Target, a polymerase nucleotidyl transferase domain-containing protein from Fusobacteriaceae: MNKNEILKKLKENKNIFEEYGVEKIGLFGSYAFGKETSESDIDILIKLKKDKMYKNYCKTKYFLEDLFHKDIDLITINQFEQEYKTKVARDNRDKIRKEILESVIYV

Starting nanobody (VHH): QLQLVESGGGLVQAGGSLRLSCTASGSTHEWGWFRQGPGKEREFVAVIILRNFNIYYVDSVKGRFTISRDNAKNTLYLQMNSLKSEDTAVYYCAAREGRSSRTTYWGKGTRVTVSS

A model of the two together, with the target as the first chain:
């Protein structure tokens, strides 16, 4: 399964993502660059509405796991709005943000 | 198999504080606390997503409970302040080992009783 097939499946299921409160969805990471292996996770970025955010995160993740039959690394844009108290947490956020900005393809 | 061991429960007066601990035998990806009060369904309390440190709380505990983690001890904490009678429950540590694992591992639970 490649970038184009993933993007097609994401586009085809936008109504379901909207039902789960997903406002934006995109592909990033190794699949977006075309550098994936058979062991690579599919890296998906979403923005969730604020209501029932954890429940909707879980629903979206389970649906994506079923859709692709692969490990899903699901990241929410909402994390960039969070205050982090430790340098480790802030450094990790900044690394993830850079990865996303370098590759993300929204559908 | 991932094993989770909770501790720190007990009897406390309303307005008081407790700190729960959960030690894991291996790697965790999502790690958090759930609770089940008398005659109620198990409910989400707090979860941390370890890839990006996103933290979620149920609304009823926001501002009173704090989830945190000690990597060196592979231990998750729940600091519970300003405890109320409705916080009375068995508190369960729960974790998922991998990003795509649907298997949730549960501890045996630790009881918290808040008296007026």
């Amino acid at each position: 399964m490649n970038k184009n097939e993933i993007l097609k499946k994401l586009k085809e299921n936008k109504n379901i993502f909207e039902e789960y409160g997903v406002e934006k969805i995109g592909l990033f990471g190794s699949y977006a660059f075309g550098k994936e292996t058979s062991e690579s996770d599919i890296d998906i970025l979403i923005k969730l509405k604020k209501d029932k955010m954890y429940k909707n995160y879980c629903k979206t993740k389970y649906f994506l796991e079923d859709l692709f039959h692969k490990d899903i690394d699901l990241i929410t844009i909402n994390q960039f709005e969070q205050e982090y108290k430790t340098k480790v947490a802030r450094d990790n956020r900044d690394k993830i943000r850079k990865e996303i900005l370098e590759s993300v393809i929204y559908v | 198999q991932l094993q989770l061991v909770e501790s720190g429960g007990g009897l406390v007066q309303a307005g008081g504080s407790l700190r729960l601990s959960c030690t894991a035998s291996g790697s965790t990806h999502e790690w958090g606390w759930f609770r089940q009060g008398p005659g109620k369904e198990r409910e989400f309390v707090a979860v941390i997503i370890l890839r990006n440190f996103n933290i979620y709380y149920v609304d009823s505990v926001k501002g009173r409970f704090t989830i945190s983690r000690d990597n060196a001890k592979n231990t998750l904490y729940l600091q519970m302040n300003s405890l109320k009678s409705e916080d009375t429950a068995v508190y369960y540590c729960a974790a998922r080992e991998g990003r795509s694992s649907r298997t949730t591992y549960w501890g045996k639970g630790t009881r918290v009783t808040v008296s007026s």

The target site includes a helical face (M53, Y54, Y57, K61, Y62, E65, D66), a strand from I72 to T76 near the acidic loop residues D41 and D71, and a stretch of helix and loop from Q79 to I96. Numbering runs sequentially along each chain and follows no antibody scheme. All structures and effects on binding here come from computational prediction, not laboratory measurement.

Each mutant is built on the baseline, meaning the best design so far, which changes only where stated.

## Y56V

Binder Y56 rests against target M53 and Y54. Versus the baseline, the Y56V mutant is predicted to be the weaker binder. It has no reliable pose, but valine is probably too short to cover the surface the ring covers.

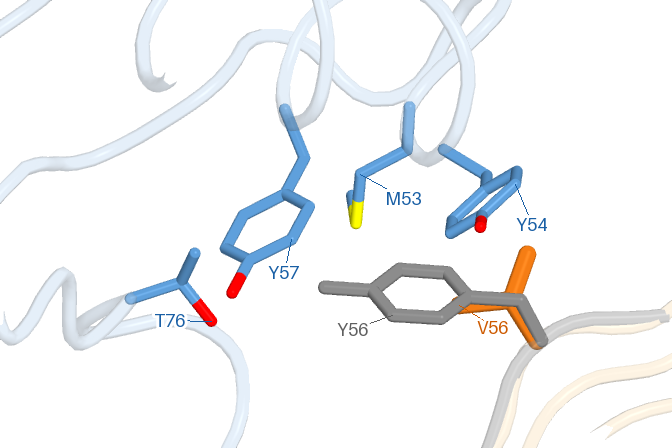
Y56V overlaid on the earlier pose, with the old side chain gray, the new one orange, and target M53, Y54, Y57 and T76 blue. In every panel, a dashed line is a polar contact in that particular model; the text goes by what most predictions agree on, which may be fewer bonds.

## F53M

Binder F53 lies against target V88. The predicted call on F53M is that it does little to binding. Methionine only grazes target Q79 and Y84, suggesting that the ring's contact is worth little at this stage.

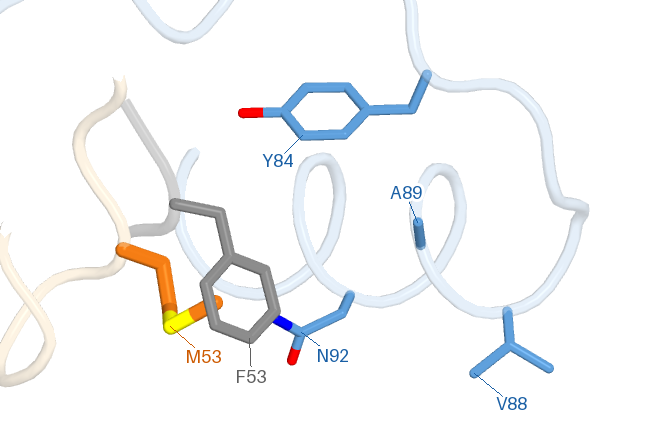
F53M beside target Y84, V88, A89 and N92.

## F53L and R99D

Binder F53 touches target V88, while R99 forms salt bridges with target D41 and D73 and a backbone hydrogen bond to K61. For binding to the target, the pair is predicted to be detrimental. No dependable pose emerges. Placing an acid beside two aspartates is the likely problem, though neither mutation is tested alone.

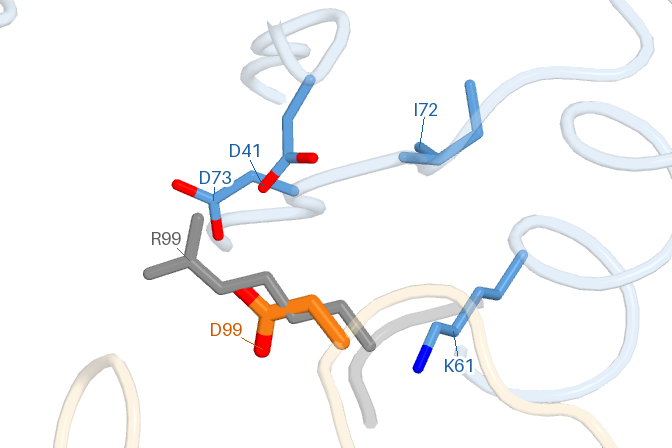
R99D overlaid on the earlier pose, with target D41, K61, I72 and D73.

## E30W and R51Y

Binder E30 pairs with target K61, and R51 pairs with target D73 while touching I75. Against the baseline, this mutant is expected to bind more weakly. It cannot be placed with confidence. Trading two complementary charges for bulky rings may explain the loss.

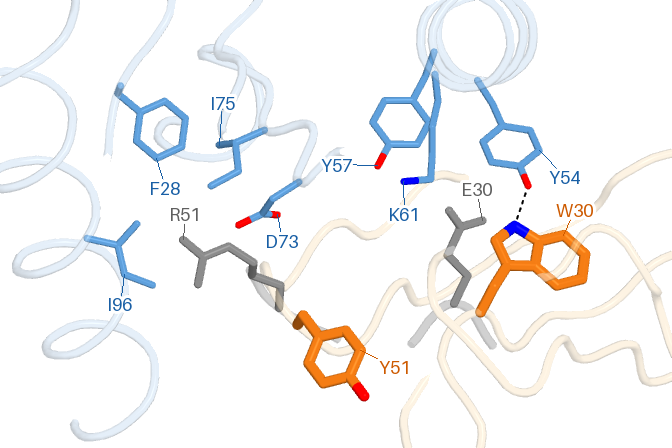
E30W and R51Y with target F28, Y54, Y57, K61, D73, I75 and I96.

## N52W and R96V

Binder N52 hydrogen-bonds to target Q79, and R96 to target Y62. The prediction for this pair is essentially unchanged binding. W52 lies against target D73, I75 and I96, hydrogen-bonding to D73 and, through its backbone, Q79. V96 makes no lasting contact. A gain may offset a loss, or both mutations may matter little.

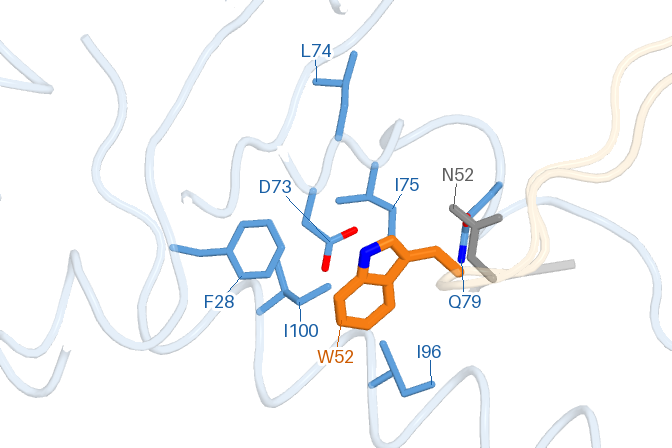
N52W among target residues including D73, I75, Q79 and I96.

## E30L

Binder E30 makes a salt bridge with target K61. For binding, E30L is computed to be detrimental. The pose is uncertain, but leucine cannot pair with lysine, so the charge probably helps this baseline.

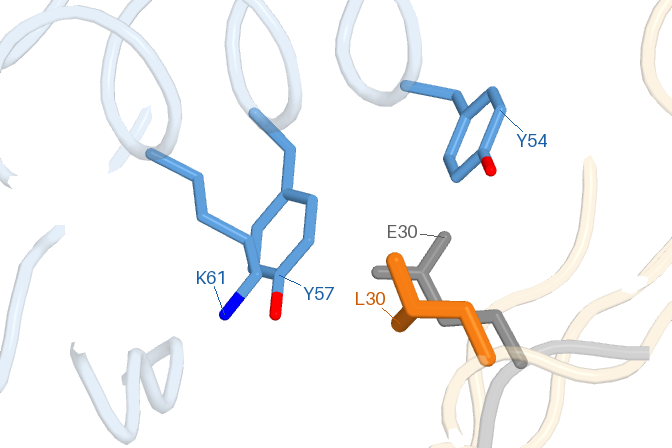
E30L near target Y54, Y57 and K61.

## N54Q

Binder N54 hydrogen-bonds to target T76 and touches Q79. Versus the baseline, N54Q is predicted to be a far stronger binder, and it becomes the new baseline.

Q54 keeps those contacts, adds hydrogen bonds to the backbone of target L74 and T76, and rests on I75. Binder Y56 also gains a hydrogen bond to target T76. The extra methylene apparently lets the amide reach the strand's main chain, whose polar groups suit a partner that can both donate and accept hydrogen bonds.

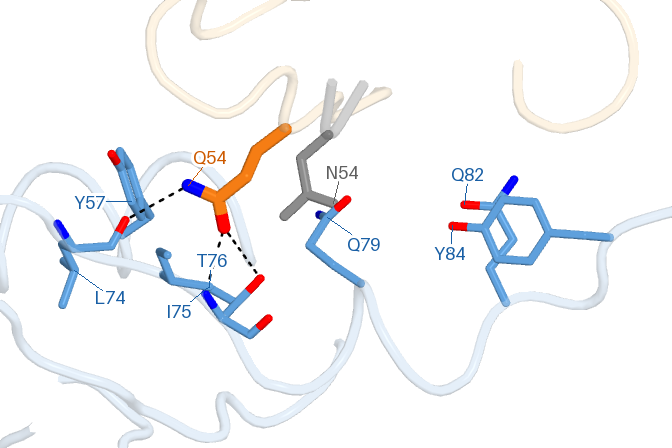
N54Q with target Y57, L74, I75, T76, Q79, Q82 and Y84.

## Y56T

Binder Y56 now covers target M53, Y54 and Y57 and bonds to T76. The predicted call on Y56T is sharply reduced binding. Threonine reaches only target M53. As with valine, a small branched residue seems unable to replace the ring.

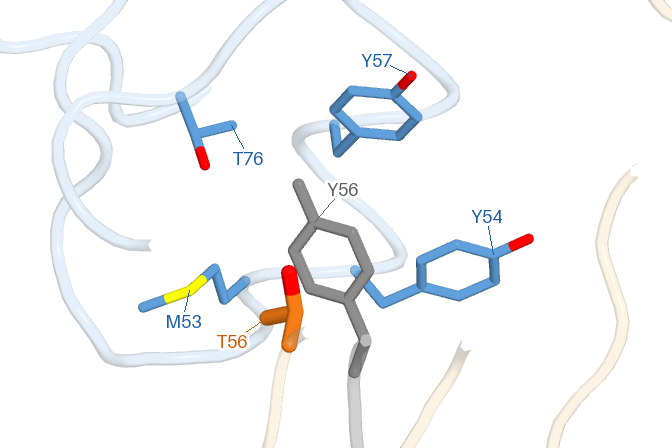
Y56T facing target M53, Y54, Y57 and T76.

## S100G

Binder S100 only brushes target E65 and D71 in this baseline. For binding, S100G is predicted to be neutral. Glycine still skims target D71. Binder N52 gains a backbone hydrogen bond to target N92, while R99 loses its own to target K61. The serine side chain appears to contribute little.

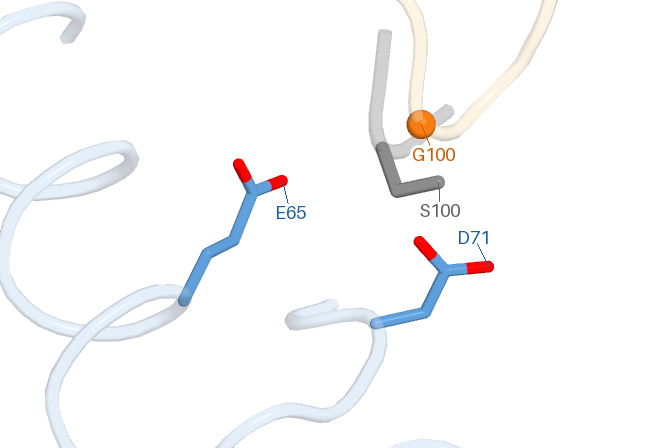
S100G near target E65 and D71.

## R51S and R102T

Binder R51 forms salt bridges with target D41 and D73. Binder R102 does so with target E65 and D66, and also lies on Y62 and bonds to its backbone. Compared with the baseline, this mutant is modelled as the weaker binder. Neither new residue holds a contact, although binder R99 picks up target D71. Lost charge pairing at both acidic patches is the likely cause.

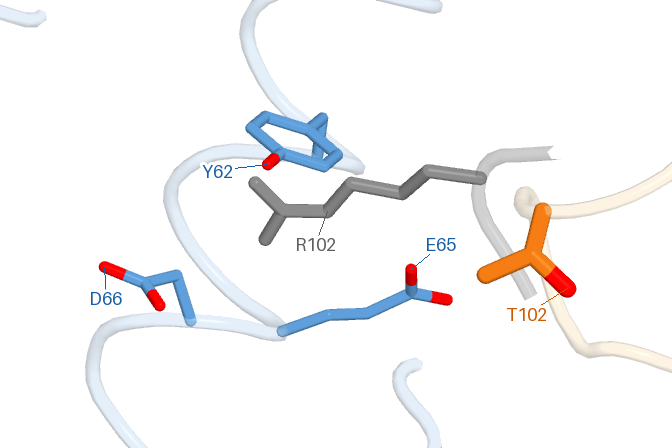
R102T with target Y62, E65 and D66.

## N52M and R102Y

Binder N52 now hydrogen-bonds to target D73, and R102 engages target Y62, E65 and D66. The computed verdict on the pair is reduced binding.

M52 touches target I75 and I96 and makes a backbone hydrogen bond to Y84. Y102 stays on target Y62 and hydrogen-bonds to E65, but cannot form salt bridges. Elsewhere, binder E30 and R51 lose their bridges to target K61 and D41 respectively, while R99 gains one to target D73. The new contacts seem not to repay the lost ones.

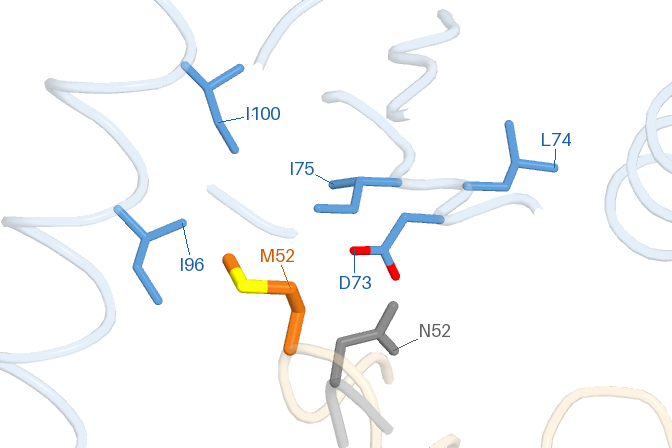
N52M beside target D73, L74, I75, I96 and I100.

## Y56F

Binder Y56 sits on target M53, Y54 and Y57, with a hydrogen bond to T76. For binding to the target, Y56F is predicted to be beneficial, and it joins the baseline.

F56 lies against all four residues, and binder Q54 gains a hydrogen bond to target Y57. The ring appears to be what matters. Burying a hydroxyl means stripping away its water, a cost that the bond to target T76 may not have covered.

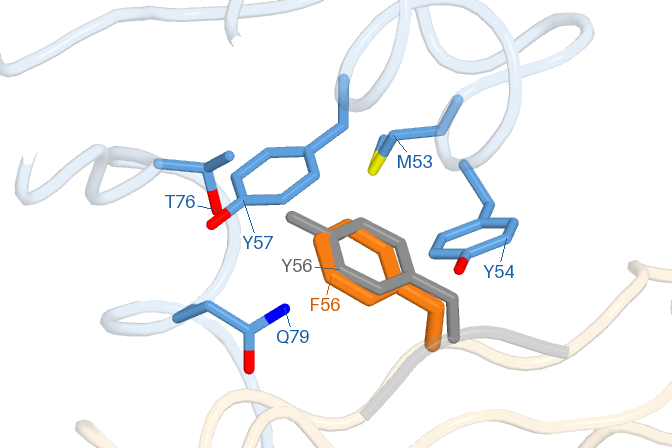
Y56F against target M53, Y54, Y57, T76 and Q79.

## R51Y and Q54D

Binder R51 pairs with target D41 and D73, while Q54 bonds to target Y57, L74 and T76 and touches I75 and Q79. Versus the baseline, this mutant is predicted to bind far more weakly.

Y51 trades salt bridges for hydrogen bonds to the backbone of target I72 and L74. D54 keeps target T76 and Q79 but loses Y57, L74 and I75. Shorter reach and a more negative charge near an acidic surface may both contribute.

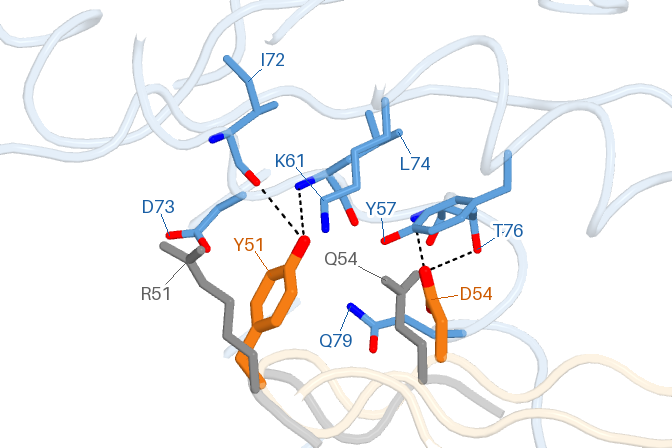
Q54D and R51Y with target Y57, K61, I72, D73, L74, T76 and Q79.

## Q54N

Binder Q54 links target Y57 to the strand at L74 and T76. The predicted call on returning to asparagine is a large drop in binding. N54 only grazes the glutamine's partners, and binder R51 no longer rests against target D41. Since the amide group is the same, length is the likely explanation.

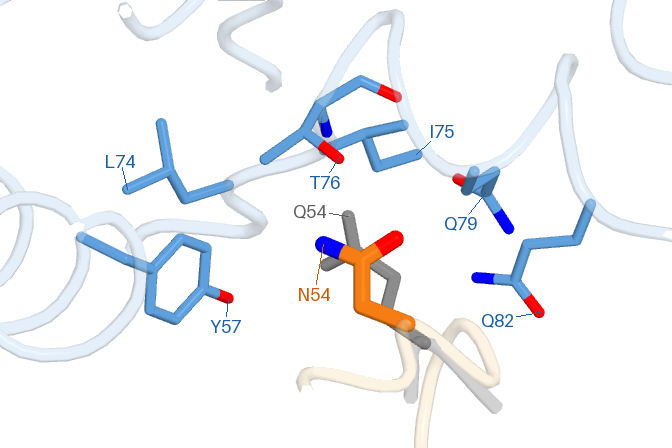
Q54N with target Y57, L74, I75, T76, Q79 and Q82.

## F56R and R102K

Binder F56 covers target M53, Y54, Y57 and T76, and R102 holds target Y62, E65 and D66. For binding, the pair is expected to be strongly detrimental. There is no trustworthy pose. Lysine preserves the charge at 102, so arginine on a largely nonpolar patch is the more natural suspect, but their effects are not separated.

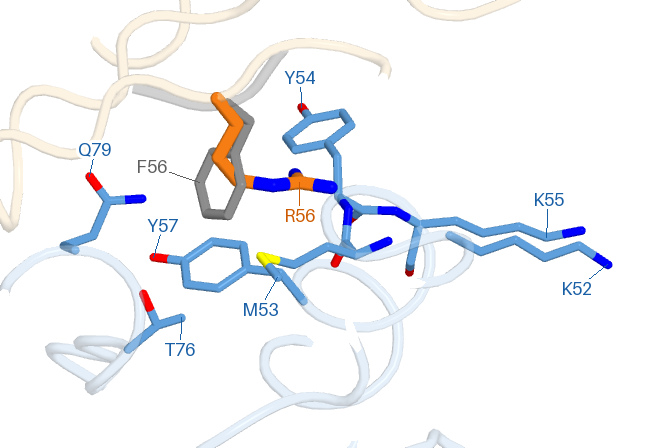
F56R overlaid on the earlier pose, with target residues including M53, Y54, Y57 and T76.

## W31M and I55H

Binder W31 has no stable target contact, and I55 makes a backbone hydrogen bond to target Q79. Against the baseline, this mutant is predicted to be the stronger binder, and both mutations carry forward.

M31 also makes no lasting contact. H55 bonds through its backbone to target Q82 and lies against Q82 and Y84, while binder F53 settles onto target Y84, V88 and A89. Binder E30 loses its bridge to target K61, and R51 loses its packing against target D41 and D73. A closer fit around target Y84 may outweigh these losses, though an indirect effect of M31 is also possible.

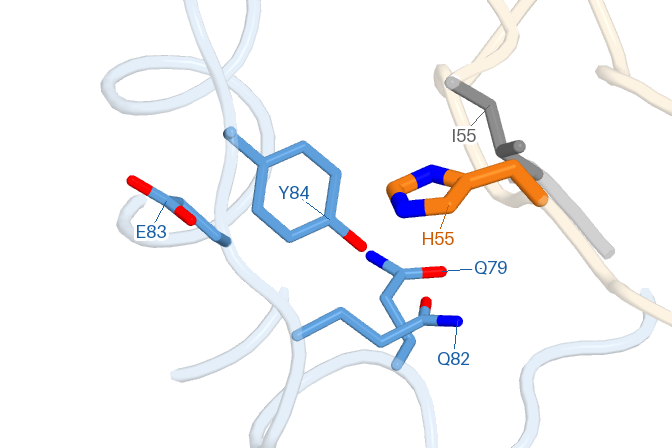
I55H beside target Q79, Q82, E83 and Y84.

## R51N and R96Y

Binder R51 pairs with target D41, and R96 hydrogen-bonds to target Y62. The computed call is greatly reduced binding. N51 merely brushes target D73, and Y96 skims target Y54 and Y62. Losing both polar contacts, along with two positive charges, probably accounts for it.

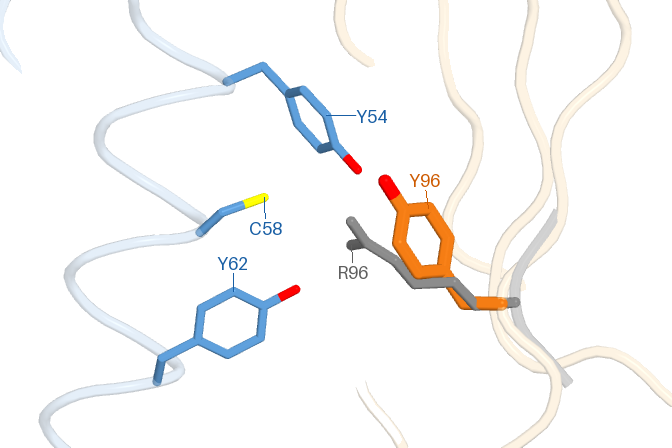
R96Y near target Y54, C58 and Y62.

## R102N

Binder R102 lies along target Y62 and bridges to E65 and D66. For binding, R102N is predicted to be detrimental. N102 holds no contact, and binder S100 loses a hydrogen bond to target D71, although R51 regains its bridge to target D73. This single mutation suggests that the acidic helix calls for a long, positive side chain.

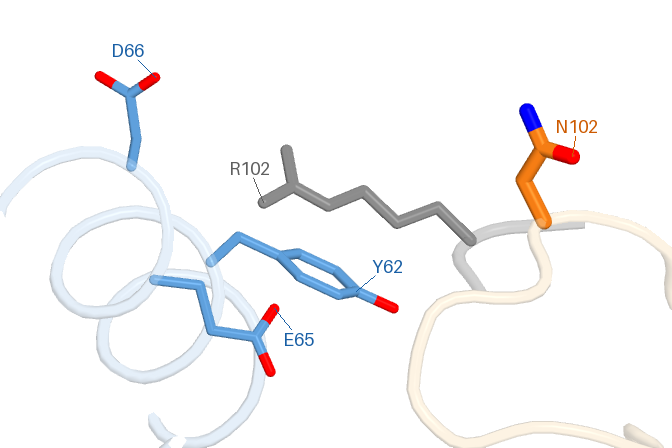
R102N with target Y62, E65 and D66.

## R51Y and R96T

Binder R51 bridges to target D41, and R96 bonds to target Y62. Versus the baseline, this mutant is expected to be the weaker binder. Y51 bonds to the backbone of target I72 and touches D73, while T96 keeps no contact. Binder F53 also comes away from target Y84, V88 and A89, so the cost may extend beyond the mutated positions.

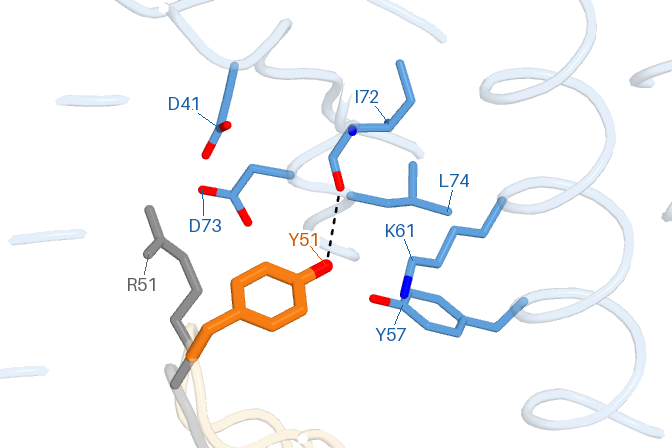
R51Y with target D41, Y57, K61, I72, D73 and L74.

## The best design and what the target favors

The best design carries W31M, N54Q, I55H and Y56F. It has a confidently modelled interface and is predicted to bind far better than the start.

Final sequence: QLQLVESGGGLVQAGGSLRLSCTASGSTHEMGWFRQGPGKEREFVAVIILRNFQHFYVDSVKGRFTISRDNAKNTLYLQMNSLKSEDTAVYYCAAREGRSSRTTYWGKGTRVTVSS

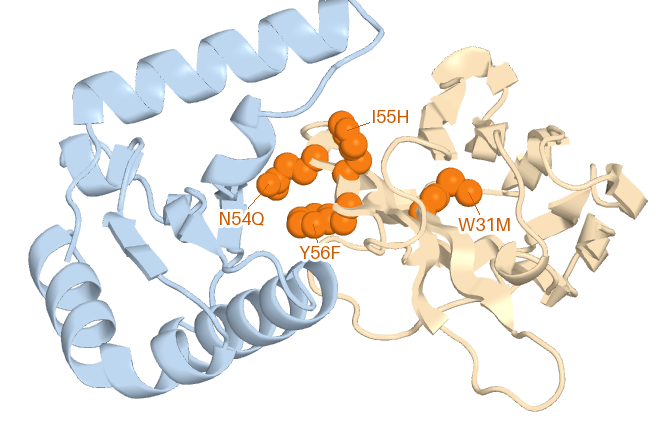
The final complex, with the target pale blue, the binder pale orange, and side chains that differ from the start as orange spheres.

The predictions most clearly favor glutamine at binder position 54, long enough to hydrogen-bond to the backbone of target L74 and T76, and phenylalanine at 56, covering target M53, Y54, Y57 and T76. Binder F44, V47 and I49 extend the packing on those two tyrosines but are never varied. Histidine at 55, against target Q82 and Y84, is favored in combination with methionine at 31.

Around this center, the predictions favor arginines: binder R102 facing target E65 and D66, and R51 and R99 near target D41 and D73. Only R102 is tested alone. Binder positions 53 and 100 tolerate methionine and glycine, respectively, in the baselines where they are tried. Glutamate at 30 is preferred to leucine in the starting design, though it ends up bonding to target Y54 instead of K61.

The predictions argue against shortening binder residue 54, putting small or charged residues at 56, and replacing the arginines that face acidic patches, even when the substitute makes new hydrogen bonds.